User: How does the starting design sit on its target, a cupin domain-containing protein from Bradyrhizobium?

Target: LAAQPLWRDPDSGYRRRHASPPDAASGIEIIVVDLPAGARVSYSPWGRNAFTQQLLMLVGAVCVHIDAKTVRLRDGDCLDFDVMRAVTFENETKQDARYVIITRRGTSYGKM

Starting antibody Fv: VH: EVQLQQSGTVLARPGASVKMSCEASGYTYWETPIHWVKQRPGQGLEWIGAIYLYDDYPSYIQKFKGKAKLTAVTSTTSVYMELSSLTNEDSAVYYCTLDDRYGHKSYWGQGTLVTVSA VL: EIVLTQSPVTLSVTPGDSVSLSCRASRDIYGFVHWFQQTSHESPRLLIKYARNRASGIPSRFSGSGSGTDFTLSINSVETEDFGMYFCQQTLSEITTFGGGTKLEIK

Predicted starting complex, target first:
């Protein structure tokens, strides 16, 4: 835990911790996110086939907005999504949420 | 800390081509694209395009298709932009820029001044 | 191509005034808008990301708001170092665009 990079958003209290070793040969990253009540975080599109990502809910609930669609997730739910689209994670509840993002580098990275 | 170092000022004649460079140091996120932005004196910012170091897939806004050519060299974490068929309208400062993986910081090169004159 | 229209083109104010700068998108961009400042002949500096999140090291007098197609950068109590150009940028798509800019100048 102490060796894991941690980033905190000062305005919302959103936190992201890289739980996996950096630059792992597997190309897999595991990121633990704490999304406080009422907070939202957005990610612009990422490169073509750069990543595949899954989100596993651990505690609480979040809404995942991809384009005009919204997927609601609760404890134990898992969502597979791509990074070629803009995505927003929102906690509309009054309780803090925690989830894990699992990222696997895509085919384009393997061609290097 | 990421730093973007751009090549120096270019003086060119109309009709010529120029190739400029942007070298990223401290860059640990291979999937983050490097963007290029044009700014004429006293004017706003124009996005030209972006290139991904690991798979060499440039993207361009329509205005710059055929005018700009982006290439990358992953071994040195460098990108290049070539401008062809130069005119006075190409006289500008050209910036390279990238955001960190999660968008918390934006890194900009110092700019490359291109002056096109007869 | 997503067009961003900034207004006003120029805003003349006295230090201490509070101002709002507008950025309007040609379609809903779901808050995927960022604000940059460019003072003097230096490279642009990120102020606000994703409509409302202040970037690292940016003073609290800068704030962002808006949703859908209409976004606002607010500067409370303008300081002398704040005069310069302000640009919005959308990153909803891989092909990103900037607004035309707003010049904040001393009255």
């Amino acid at each position: 835990l102490a060796a894991q990079p941690l980033w905190r958003d000062p305005d919302s209290g959103y936190r992201r911790r890289h739980a996996s070793p950096p630059d792992a040969a597997s190309g897999i990253e595991i990121i633990v996110v704490d999304l406080p009540a009422g907070a939202r975080v957005s990610y612009s599109p990422w490169g073509r086939n750069a990543f595949t990502q899954q989100l596993l809910m651990l505690v609480g609930a979040v809404c995942v907005h991809i384009d005009a669609k919204t997927v609601r997730l609760r404890d134990g739910d898992c969502l597979d999504f791509d990074v070629m689209r803009a995505v927003t994670f929102e906690n509309e509840t009054k309780q803090d949420a925690r989830y894990v993002i699992i990222t696997r580098r895509g085919t384009s990275y393997g061609k290097m | 800390e990421v730093q973007l170092q751009q090549s120096g000022t270019v003086l060119a004649r109309p009709g010529a081509s120029v190739k400029m460079s942007c070298e990223a140091s401290g860059y640990t996120y291979w999937e983050t694209p490097i963007h290029w932005v044009k700014q004429r004196p006293g004017q706003g910012l124009e996005w030209i395009g972006a290139i991904y170091l690991y798979d060499d897939y440039p993207s361009y806004i329509q205005k710059f298709k055929g005018k700009a050519k982006l290439t990358a060299v992953t071994s040195t974490t460098s990108v290049y932009m070539e401008l062809s068929s130069l005119t006075n309208e190409d006289s500008a400062v050209y910036y390279c820029t990238l955001d960190d993986r999660y968008g918390h910081k934006s890194y900009w090169g110092q700019g490359t001044l291109v002056t096109v004159s007869a | 191509e997503i067009v961003l229209t900034q207004s006003p083109v120029t805003l003349s104010v006295t230090p201490g005034d509070s101002v709002s700068l507008s950025c309007r998108a040609s379609r809903d961009i779901y808050g995927f808008v960022h604000w940059f400042q460019q003072t003097s002949h230096e490279s642009p500096r990120l102020l606000i990301k994703y409509a409302r999140n202040r970037a690292s090291g940016i003073p609290s007098r800068f704030s962002g708001s808006g949703s859908g197609t209409d976004f606002t950068l607010s500067i409370n109590s303008v300081e002398t170092e704040d005069f310069g150009m302000y640009f919005c940028q959308q990153t909803l798509s891989e092909i990103t665009t900037f607004g035309g800019g707003t010049k904040l100048e001393i009255k």

Expert: Every structure and outcome here comes from computation, with no experiment behind it. Numbering is sequential along each chain.

Light Phe32, Tyr50 and Thr91 gather around target Ser44, the last two hydrogen bonding to it. In CDR-H3, heavy Arg101 forms a salt bridge with target Glu29, Tyr102 lies against target Arg16, Ile31 and Tyr43, and His104 meets target Trp7. CDR-H1 and CDR-H2 cover target Trp46 to Phe51 and reach Met112.

User: Would heavy R101V + heavy Y102W + light Y50S disrupt binding?

Expert: Yes, predicted binding is weaker. Heavy Arg101 paired with target Glu29, heavy Tyr102 packed beside target Tyr43, and light Tyr50 bonded to target Ser44. Valine has no charge and serine has little reach, which may matter, but the variant's placement is too uncertain to single out a cause.

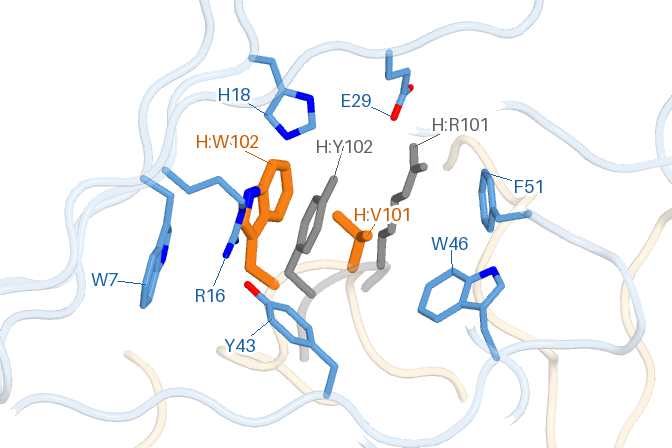
Heavy Y102W and R101V are overlaid on the starting pose near target Arg16, Glu29 and Trp46, with old side chains gray, new ones orange and the target blue. Here and below, any dashes link polar atoms that lie close in one sampled model; the text counts only contacts that most of the models share.

User: True or false: light A55V binds about as well as the current lead.

Expert: True, the predictions are about equal. Neither alanine nor valine at this CDR-L2 position keeps a contact with the target.

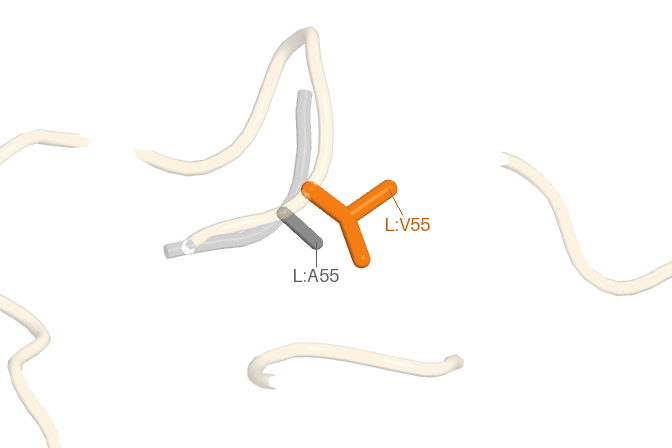
Light A55V has no target residue near enough to draw.

User: What happens with heavy Y57R + light T91S + light L92M?

Expert: Predicted binding decreases. Heavy Tyr57 rested on target Arg48, light Thr91 bonded to target Ser44, and light Leu92 grazed target Pro45 and Ala86. An arginine facing target Arg48 could be repelled, but that is an inference, since three residues change and no reliable pose emerges.

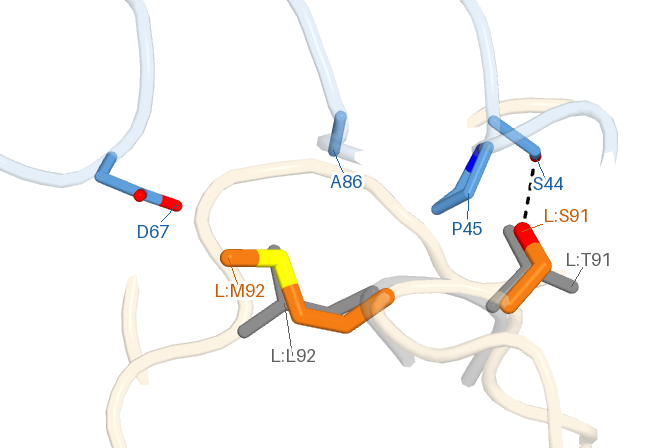
Light T91S and L92M appear with target Ser44, Pro45, Asp67 and Ala86.

User: Would heavy Y54S + heavy H104Q disrupt binding?

Expert: No, it looks undisturbed in the prediction. Heavy Ser54 gives up the tyrosine's packing on target Ala50 and Met112, while heavy Gln104 meets target Trp7 as histidine did. Light Tyr50 also loses a hydrogen bond to target Ser44. The ring at heavy 54 seems dispensable here.

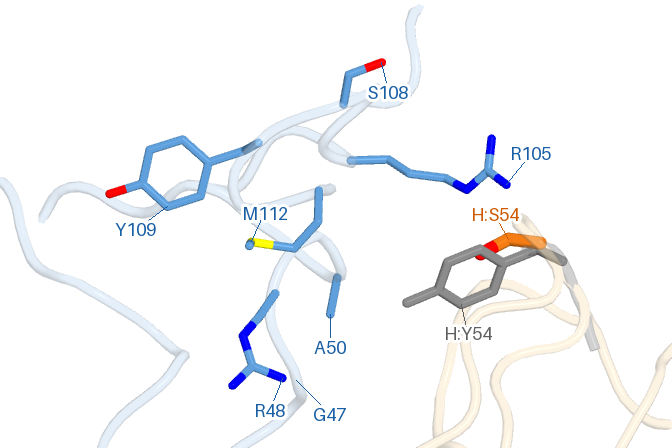
Heavy Y54S is shown near target Ala50, Tyr109 and Met112.

User: Heavy Y52F and the current lead bind about equally. True or false?

Expert: True, as modelled. This CDR-H2 tyrosine lay on target Gly47, and phenylalanine spreads across target Trp46, Gly47 and Arg48. The hydroxyl apparently adds little in this design.

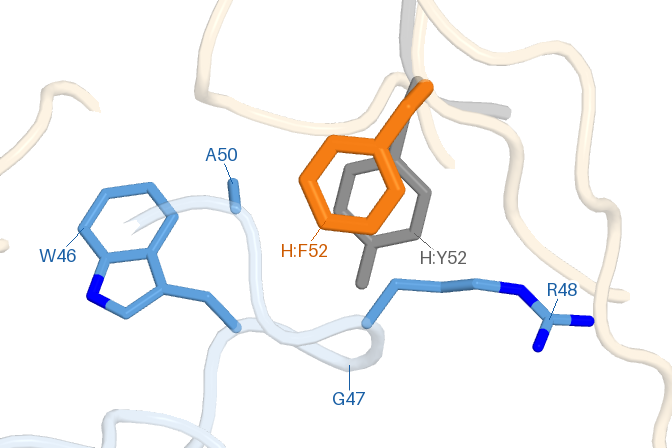
Heavy Y52F appears beside target Trp46, Gly47 and Arg48.

User: Suppose we introduce heavy T32V.

Expert: Expected binding stays put. The CDR-H1 threonine had no lasting contact, whereas the similarly shaped but nonpolar valine packs against target Trp46. Heavy His104 also gains a hydrogen bond to target Trp7, yet these additions bring no clear benefit.

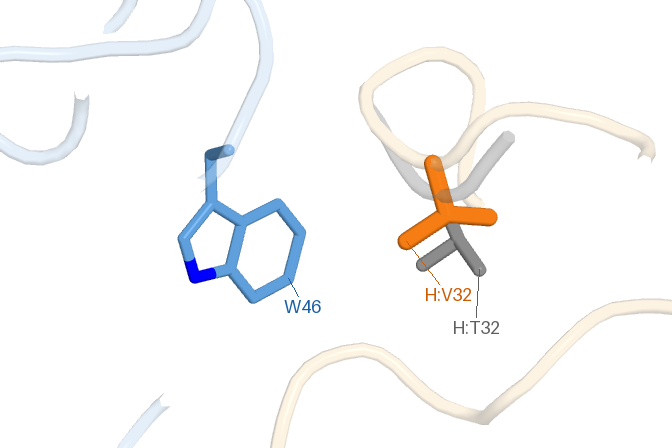
Heavy T32V is drawn with target Trp46.

User: Would light Y50G disrupt binding?

Expert: Yes, the model predicts weaker binding. This CDR-L2 tyrosine packs on target Ser42 and Tyr43 and hydrogen bonds to the backbone and side chain of target Ser44. Glycine has no side chain to do either job, and the variant has no dependable pose. This isolated change suggests that losing the tyrosine also hurt in round one.

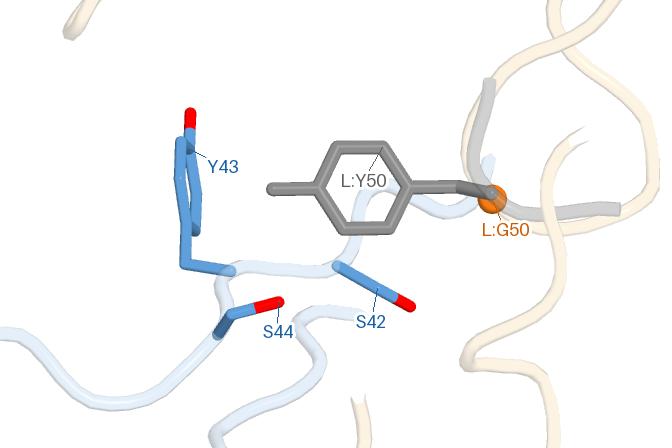
Light Y50G is shown with target Ser42, Tyr43 and Ser44.

User: True or false: light E94Q matches the current lead.

Expert: True, computed binding is similar. The CDR-L3 glutamate only brushed target Pro45 and Arg48. Neutral glutamine packs on target Pro45 and bonds to the backbone of target Trp46 and Met84. The contacts don't explain why this earns nothing.

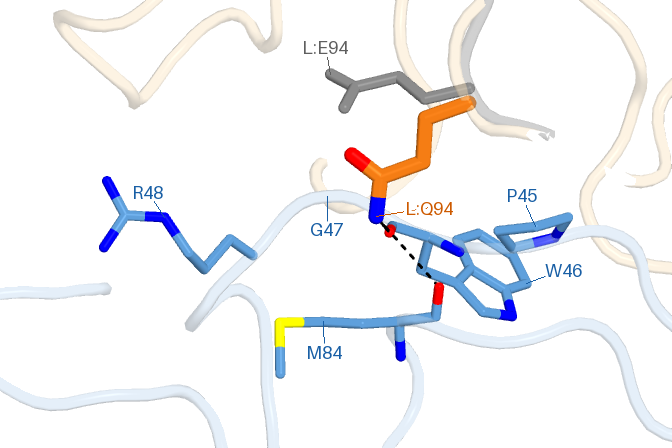
Light E94Q appears among target Pro45, Trp46, Arg48 and Met84.

User: What does light F32W do?

Expert: It lowers predicted binding. Light Phe32, in CDR-L1, fits between the target's Ser42 to Ser44 stretch and its Ala86 and Val87. The larger indole may not fit there, though the model cannot place this variant with confidence.

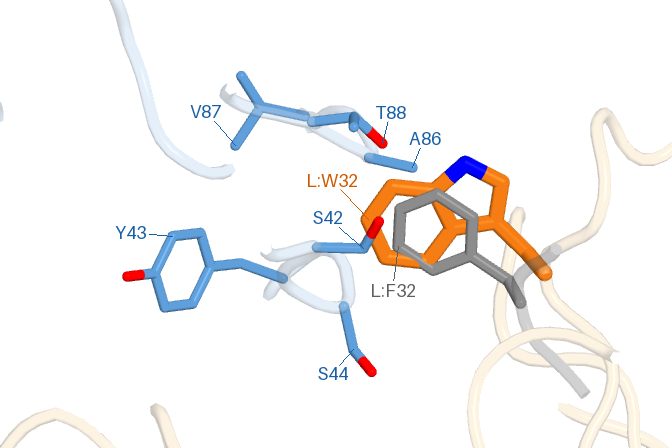
Light F32W is drawn with target Ser42 to Ser44 and Ala86 to Thr88.

User: Would light F32L disrupt binding?

Expert: Yes, binding is again expected to weaken, and the pose is uncertain. Leucine is hydrophobic, but smaller and branched. With both replacements faring worse, the site between target Tyr43 and Ala86 seems to favor a flat ring of phenylalanine's size.

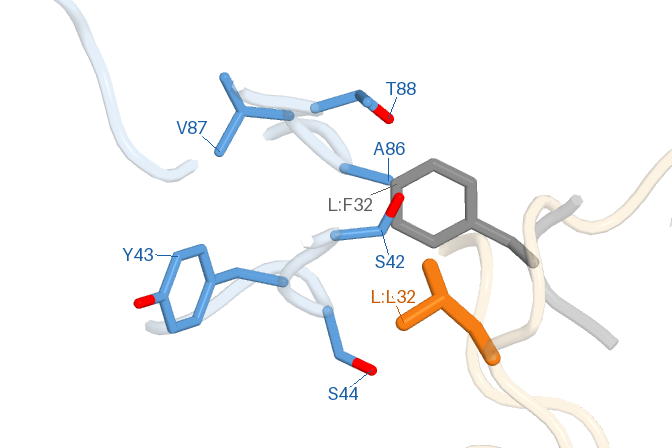
Light F32L appears with target Tyr43, Ser44, Ala86 and Val87.

User: Heavy Y54L + heavy Y57F binds about like the current lead. True or false?

Expert: True, by prediction. Heavy Leu54 leaves target Ala50 and Met112 and just skims target Arg105, while heavy Phe57 keeps the tyrosine's packing on target Arg48. Nothing has been carried forward, so the starting design remains the current lead.

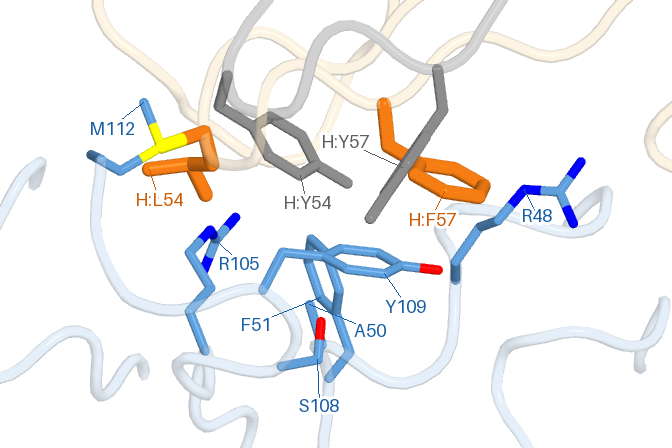
Heavy Y54L and Y57F are shown near target Arg48, Ala50, Arg105 and Met112.

User: What happens with light Y30R?

Expert: Predicted binding increases, and this becomes the current lead. The CDR-L1 tyrosine hardly reached target Asp67 and Ala68. Arginine hydrogen bonds to the backbone of target Asp67 and Ala86, probably because its long, flexible side chain can bring donors to their carbonyls. Meanwhile, light Tyr50 gains a bond to the backbone of target Ser42, and light Phe32 loses touch with target Val87.

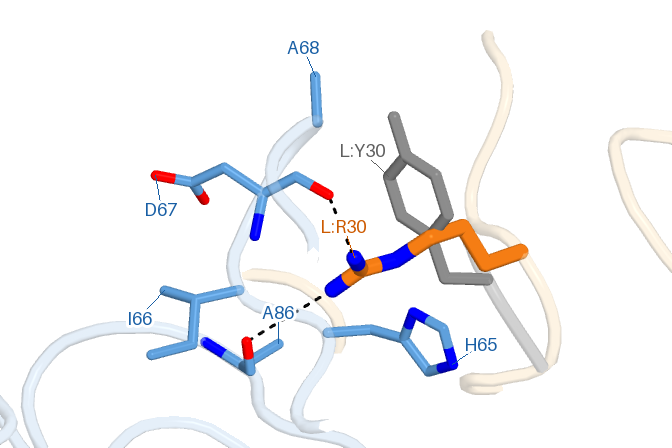
Light Y30R is drawn with target Asp67, Ala68 and Ala86.

User: Would heavy Y57D + heavy Y102W disrupt binding?

Expert: No, predicted binding is far stronger, and both changes join the current lead. Heavy 57 trades packing on target Arg48 for a hydrogen bond to it through the binder's backbone, and puts a negative charge nearby. Heavy Tyr102 touched target Arg16 and His18 in the previous lead, and the broader tryptophan covers target Ile31 and Tyr43 too.

Heavy Glu31 and Tyr54 gain bonds to the backbone of target Gly47, heavy Tyr52 shifts from target Trp46 to Arg48, and light Tyr50 loses its bond to target Ser42. The credit cannot be divided, but Y102W was also in round one, so a losing combination need not condemn each of its parts.

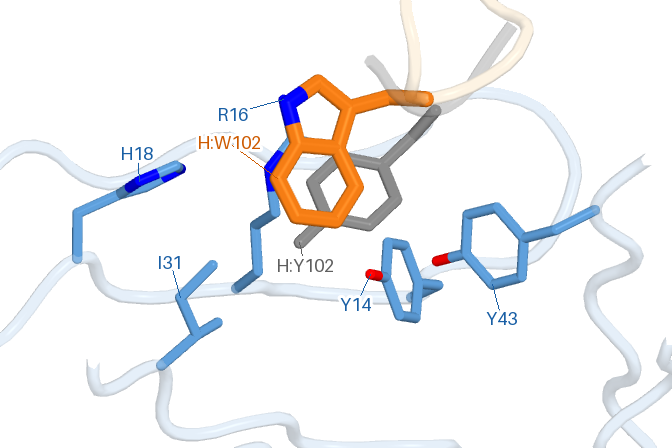
Heavy Y102W appears against target Arg16, His18, Ile31 and Tyr43.

User: True or false: heavy H104Q + light G31D + light L92Y binds about as well as the current lead.

Expert: False, it is predicted to bind better, and all three carry forward. Light Gly31 made no steady contact, whereas aspartate forms a salt bridge with target Arg40 and a hydrogen bond to target Ser42. Light Tyr92 packs on target Ala86, which leucine only grazed. Heavy Gln104 stays on target Trp7 but drops the histidine's bond to target Arg16, and heavy Leu53 now meets target Met112. The new charge pair is a plausible contributor, though no variant isolates it.

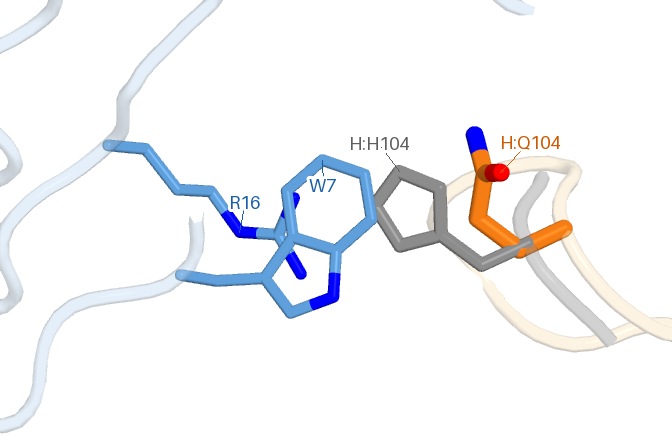
Heavy H104Q is shown with target Trp7 and Arg16.

User: And if we introduce heavy D55S + heavy G103L + light S93G?

Expert: Predicted binding falls sharply, so the current lead stands. Heavy Ser55 loses the aspartate's salt bridge with target Arg48. Heavy Leu103 reaches target Trp7, where glycine had no steady contact, and light 93 skims target Pro45 either way.

The heavy chain's contacts also shift: Trp30 moves from target Met112 to Phe51 and Arg105, Tyr29 meets target His18, Glu31 loses its bond to target Gly47, and Tyr52 leaves target Arg48. The missing charge or a less flexible CDR-H3 could each be responsible.

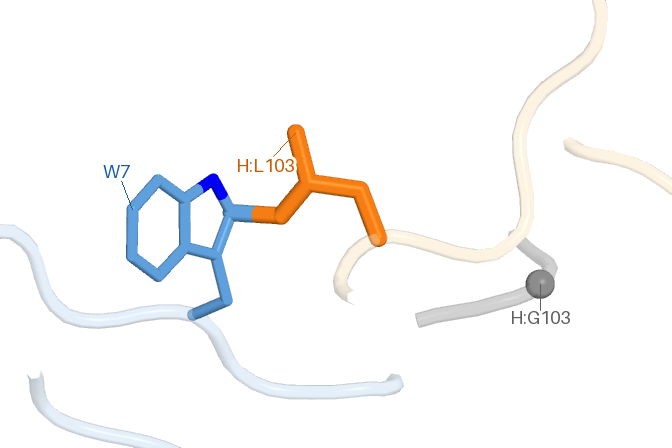
Heavy G103L appears near target Trp7, with the previous binder overlaid on the new pose.

User: Which design comes out best?

Expert: The one from round fourteen, carrying heavy Y57D + Y102W + H104Q and light Y30R + G31D + L92Y. It is predicted to bind far better than the start, with moderate confidence in the interface.

Final design: VH: EVQLQQSGTVLARPGASVKMSCEASGYTYWETPIHWVKQRPGQGLEWIGAIYLYDDDPSYIQKFKGKAKLTAVTSTTSVYMELSSLTNEDSAVYYCTLDDRWGQKSYWGQGTLVTVSA VL: EIVLTQSPVTLSVTPGDSVSLSCRASRDIRDFVHWFQQTSHESPRLLIKYARNRASGIPSRFSGSGSGTDFTLSINSVETEDFGMYFCQQTYSEITTFGGGTKLEIK

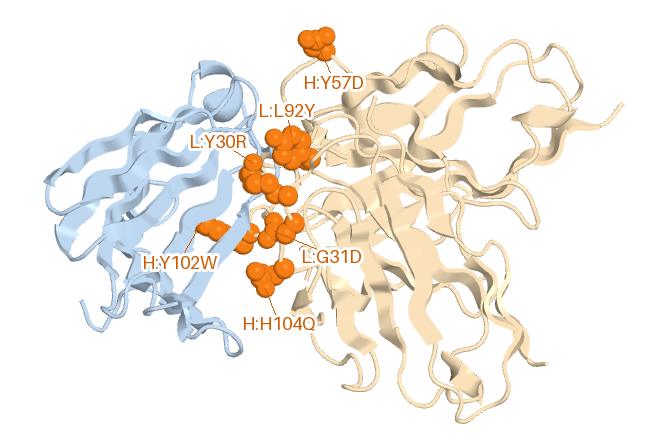
The final complex shows the target in pale blue, the binder in pale orange and the changed side chains as orange spheres.

User: What does this target want from a binder?

Expert: The predictions favor phenylalanine at light 32 and tyrosine at light 50 around target Ser42 to Ser44, with light Thr91 bonding to target Ser44. Arginine at light 30 suits the backbone of target Asp67 and Ala86. These preferences at light 30, 32 and 50 rest on single changes.

Less directly, they favor acidic side chains facing the target's arginines: heavy Asp55, heavy Asp57 and light Glu94 all pair with target Arg48 in the final design, and light Asp31 with target Arg40. That design also keeps heavy Arg101 opposite target Glu29 and lays the broad ring of heavy Trp102 over target Arg16, His18, Ile31 and Tyr43. Light 55 and heavy 32, 52 and 54 tolerated the changes tried on the starting design.

The predictions argue against resizing light Phe32 or stripping light Tyr50. More tentatively, they disfavor adding positive charge or removing negative charge beside target Arg48, and putting bulk at heavy Gly103.